User: One asparagine in the target, a phasin protein from Burkholderiaceae, forms hydrogen bonds with three side chains of a 63-residue minibinder. What surrounds it?

Target, possibly one domain of the protein: METLNHMSRLVTANTKTIGMLGARAMVLGKFFDAALPQLTTLQRGEVIRSFRHGIEDAMSLMDDVALSAEYHSALLQITNSILAALGQESAARQ

Starting binder: MSEDELEDLLDELIARNIEKNKQILKVLARITGDPDIAEALEEQEELERDLNESRARKRRRRA

This is the structural model for those sequences.
Amino acid sequence: METLNHMSRLVTANTKTIGMLGARAMVLGKFFDAALPQLTTLQRGEVIRSFRHGIEDAMSLMDDVALSAEYHSALLQITNSILAALGQESAARQ
Amino acid sequence: MSEDELEDLLDELIARNIEKNKQILKVLARITGDPDIAEALEEQEELERDLNESRARKRRRRA
């Protein structure tokens, strides 16, 4: 009984957390999509530099935590996708 | 597999999942400063405490 109760509570907590993180990701993604075509080529360069710096800082904060290979792979994939979108000439405001 | 052995297996799986969740949420809370993420971390920590108390009671009862 206690074990089943703990499992149920864990599933409920994880479902809530997945929903919250999913909503965060969706809202931030929509903001990025709206902002991207409004940036000039110069502004894109500035954002790229600031974004790379921010990711480097975040990675330094992760040094003492044993995170999975899946987490590291997703981080790199998403980071590179955003850098690619920022670097596309067709998306820049002329 | 006895009922006690099944409970021990499931308790261990729960504990391992909690630990993995705490690792991710701790990093996200540090990086973002988001109070909702910090709250999610606290929820995992509370469940961990309750689980550890439950496991300790089971060990005393079975000893």

Model: That is target N14, met by binder N17, N21 and Q44. Along the same face, the binder's two helices cover the target's nonpolar M7, L10, M20 and L21 and pair with its charged R9, K16 and R24. The first helix also reaches the target loop around V65. All structures and changes in binding here are computed predictions, unconfirmed by measurement. Each round mutates the best binder so far, called the template.

User: What does D36Q do?

Model: Predicted binding stays about the same. Aspartate and glutamine both rest against target M20 from the second helix, so the charge seems dispensable. The template is unchanged.

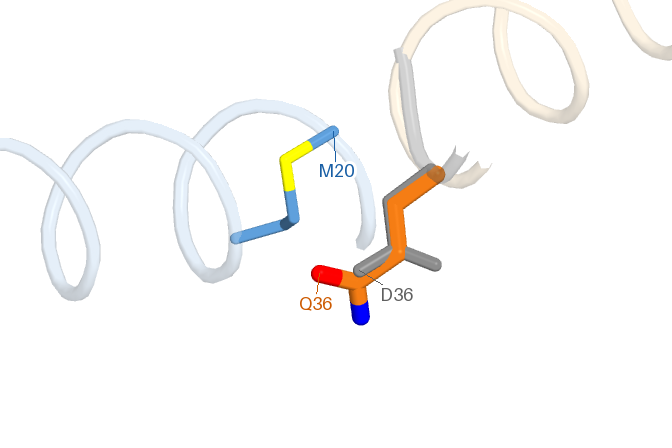
D36Q beside target M20, with the old side chain gray, the new one orange and the target blue. Throughout, dashed lines are the polar contacts of just the one model drawn; a bond that most other predictions lack is treated as absent in the text.

User: And Q44H?

Model: It is expected to hurt, and is dropped. Histidine keeps glutamine's hydrogen bond to target N14, so the contacts don't explain the loss. Perhaps the rigid ring fits less comfortably than a flexible amide.

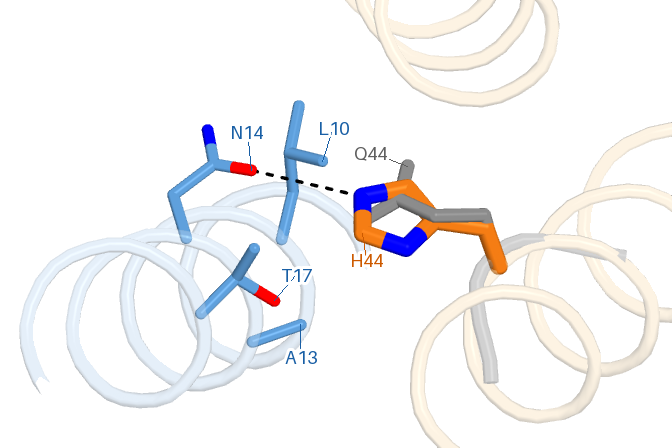
Q44H with target L10, A13, N14 and T17.

User: What if N17Q accompanies Q44H?

Model: The pair is predicted to weaken binding. On the first helix, the longer Q17 still touches target L10, but neither mutated residue now hydrogen-bonds to target N14. That network probably depends on precise side-chain reach. The template keeps N17 and Q44.

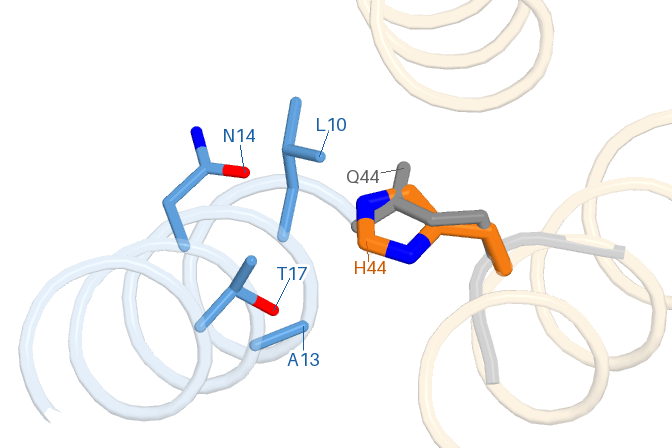
Q44H in the double mutant, with target L10, A13, N14 and T17.

User: How about D50E?

Model: No real change is expected. Either acid forms a salt bridge from the second helix to target R9, whose flexible side chain can plausibly accommodate the extra length. Binder D50 stays.

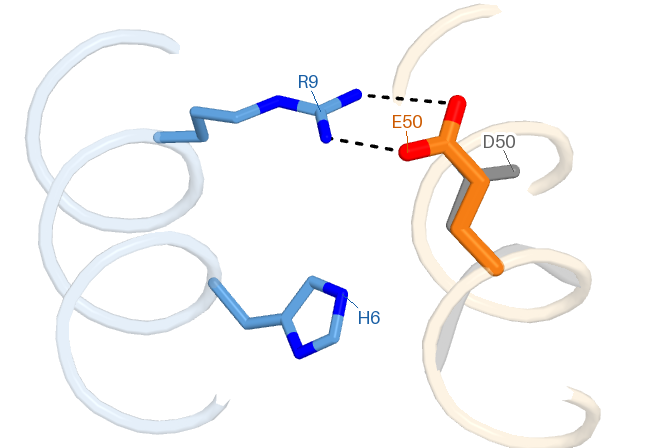
D50E near target H6 and R9.

User: What about R30K with L51N?

Model: They are predicted to leave binding much as it is, and neither is kept. Binder R30, late in the first helix, hydrogen-bonds to the backbone of target L61 and pairs with target D64, whereas lysine merely leans on L61. On the second helix, N51 largely gives up leucine's contact with target H6. New packing elsewhere, including binder L10 against target M7, may compensate.

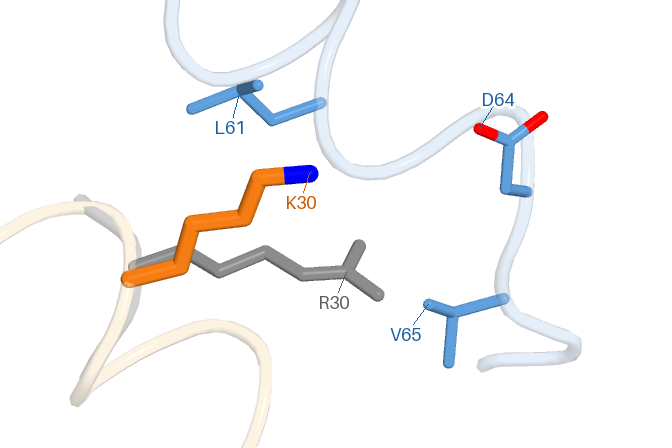
R30K with target L61, D64 and V65.

User: And R30K with L10Q?

Model: This combination is expected to hurt, so the template stands. Lysine again loses arginine's polar bonds, while binder position 10 touches target T3 before and after. Since R30K is tolerated in the previous round, losing the nonpolar leucine may be the cause, but L10Q is not tested alone.

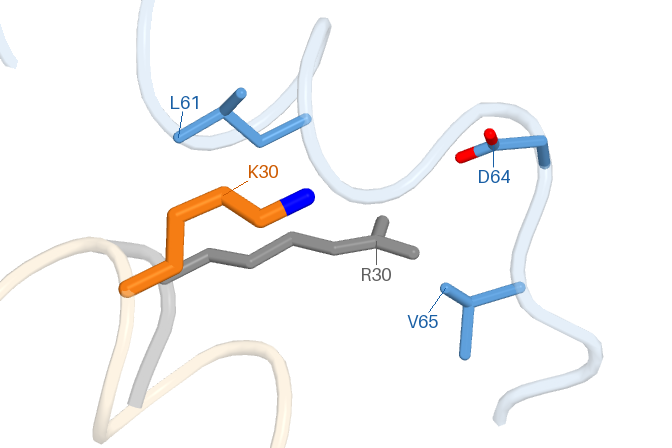
R30K, made alongside L10Q, with target L61, D64 and V65.

User: What happens with E7D and L47A?

Model: They are predicted to weaken binding greatly, and are discarded. Binder L47, on the second helix, lies across target H6, R9 and L10, whereas alanine hardly reaches R9. Binder D7 gains a hydrogen bond to target T3, which glutamate only grazes. The lost leucine packing is the likelier cause, though the two mutations are not separated.

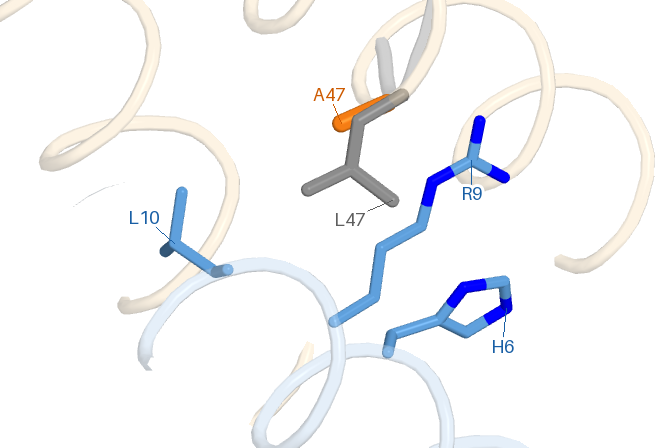
L47A facing target H6, R9 and L10.

User: What does D36P do?

Model: It is expected to be roughly neutral and is not adopted. Proline retains the contact with target M20, although binder T32 loses its contact with target R24. The position lies near the start of its helix, where proline is often tolerated.

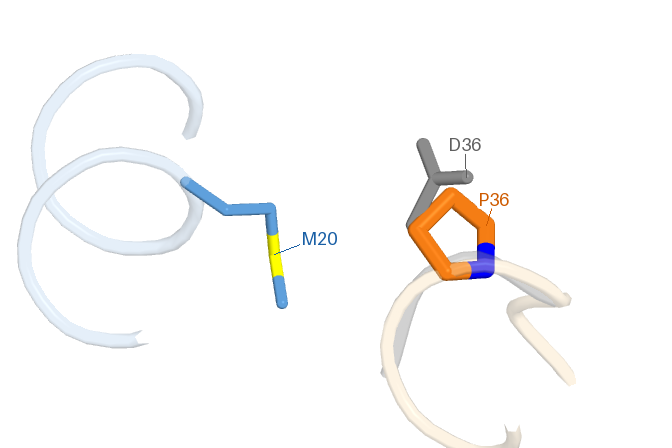
D36P beside target M20.

User: How do D11Y and D36F fare?

Model: Predicted binding hardly moves, so both aspartates remain. On the first helix, Y11 trades a hydrogen bond to target T3 for packing, and F36 still meets target M20. Gains elsewhere, such as binder A40 against target T17, may offset losses that include the salt bridge to target D64.

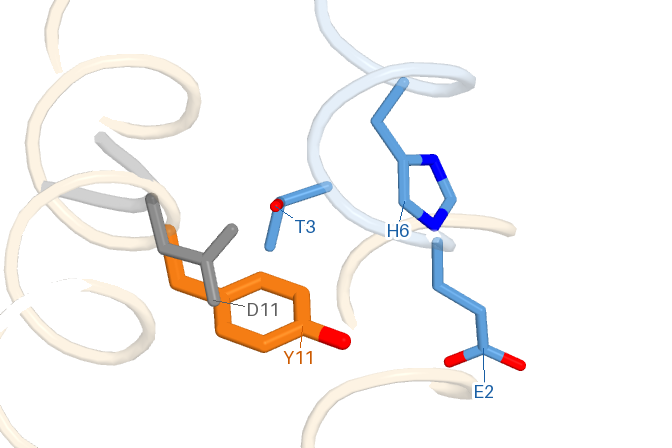
D11Y with target E2, T3 and H6.

User: And E7H with L51F?

Model: Together they are expected to hurt, and neither carries forward. Binder position 7 stays at the fringe near target T3, and phenylalanine contacts target H6 as leucine does. That histidine loses binder L47 but gains a hydrogen bond from binder D50, leaving no clear explanation.

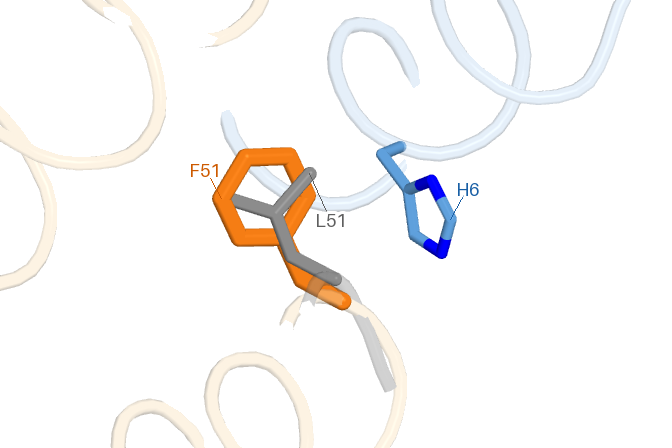
L51F beside target H6.

User: What about R30P with L47K?

Model: These are predicted to weaken binding sharply, leaving the template as it is. Proline loses arginine's bonds to target L61 and D64 and may distort the first helix. Lysine keeps only target R9 among leucine's three partners, bringing like charges together. Either mutation could be responsible.

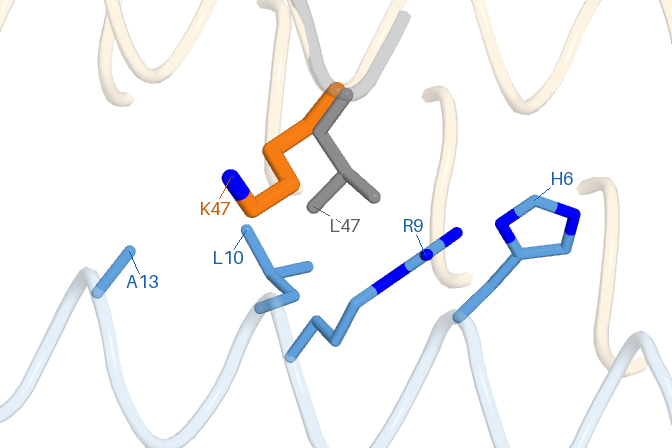
L47K with target H6, R9, L10 and A13.

User: What comes of I14M with I31V?

Model: The pair is predicted to strengthen binding and becomes the template. Both sit on the first helix. M14 covers target H6, M7 and L10, as isoleucine does, and its flexible chain may fit that largely nonpolar patch better. The smaller V31 keeps target A58 but lets go of L61 and M62. The contacts don't reveal which mutation supplies the gain.

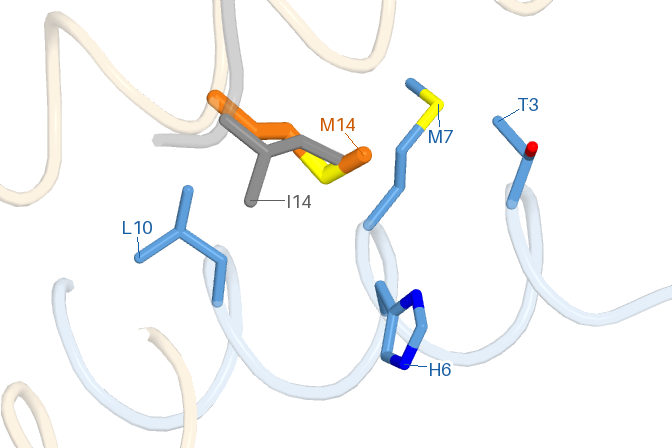
I14M with target T3, H6, M7 and L10.

User: On that template, what do D50E and L51R do?

Model: They are expected to hurt and are set aside. The salt bridge to target R9 persists, and position 51 only brushes target H6 with either side chain. Target T3 loses binder L10 and K58 while gaining binder E7. D50E alone looks neutral on the earlier template, so suspicion falls on placing arginine near the target's positive R9.

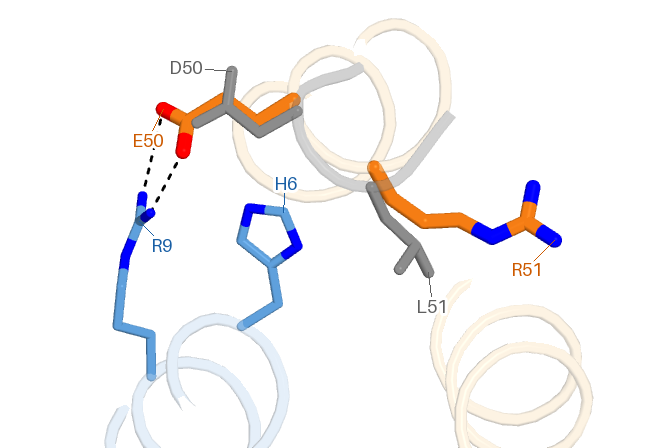
D50E and L51R with target H6 and R9.

User: And E43V?

Model: Little difference is predicted, and E43 stays. Valine gives up the second helix's salt bridge to target K16 and scarcely reaches target A13, suggesting that this charge pair contributes little.

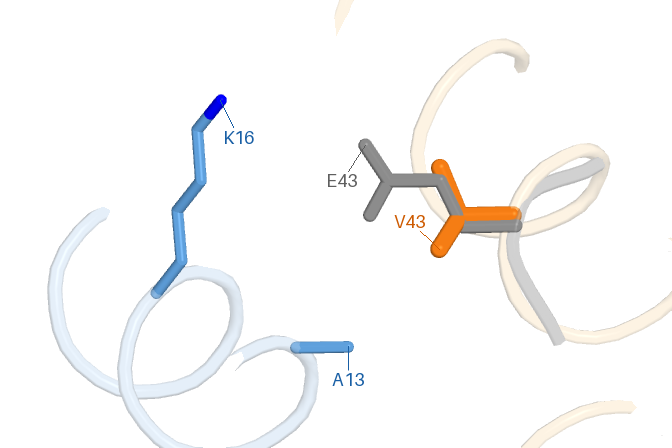
E43V near target A13 and K16.

User: What does L28D do?

Model: It is expected to help, and joins the template. Leucine on the first helix rests against target L21, whereas aspartate hydrogen-bonds to target Y71. Binder R30 and V31 also settle against target L61. An acid may suit this spot because a tyrosine hydroxyl and the target's positive R24 are nearby.

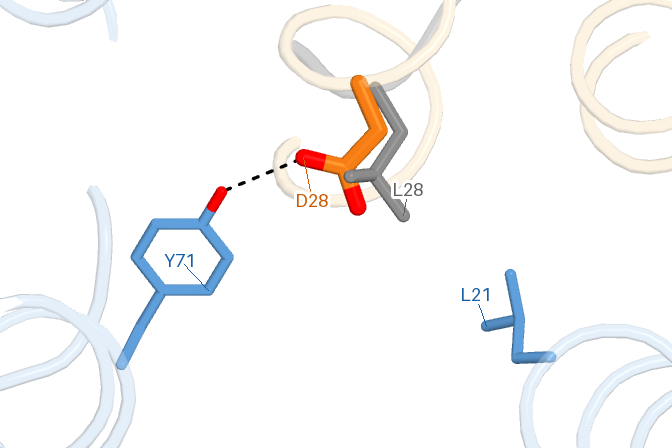
L28D with target L21 and Y71.

User: How about Q23N with I37V?

Model: They are predicted to strengthen binding, and both are kept. The shorter N23, on the first helix, retains target V65 and adds packing and a backbone hydrogen bond at target A66. On the second helix, V37 holds target M20 but releases L21. Meanwhile binder D28 exchanges its bond to target Y71 for a salt bridge with target R24. The added grip on the loop is a plausible reason, but neither mutation is isolated.

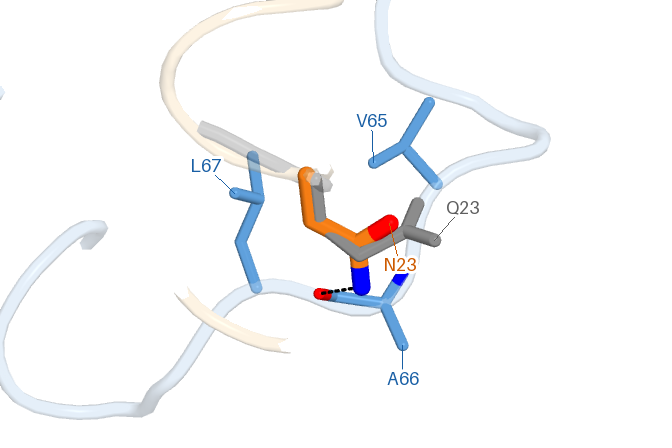
Q23N with target V65, A66 and L67.

User: Which design is best overall?

Model: The one carrying I14M, Q23N, L28D, I31V and I37V. It is predicted to bind far more strongly than the start, with a confidently modelled interface.

Its sequence: MSEDELEDLLDELMARNIEKNKNILKVDARVTGDPDVAEALEEQEELERDLNESRARKRRRRA

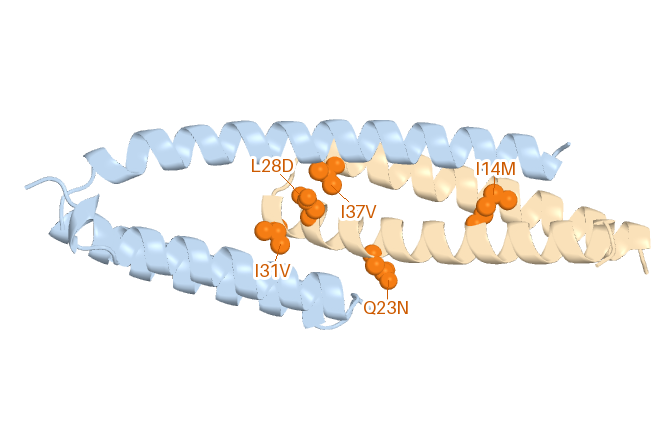
The final complex, with the target pale blue, the binder pale orange and side chains that differ from the start as orange spheres.

User: So what does this target want from a binder?

Model: The predictions favor substantial nonpolar side chains over the target's M7 and L10 patch, supplied by binder L10, M14 and L47. Beside them, the amides of binder N17, N21 and Q44 surround target N14. Toward the target loop, the favored design offers backbone hydrogen bonds from N23 and R30, with an acid at 28 near target R24 and Y71. Valines at 31 and 37 fit, though their benefit, like that of M14 and N23, appears only in pairs.

Binder position 36 accepts varied chemistry, 50 takes either acid, and 43 can spare its salt bridge. The predictions argue against histidine at 44 and, less certainly because the mutations come paired, against shrinking or charging 47, proline at 30, glutamine at 10, and phenylalanine or arginine at 51.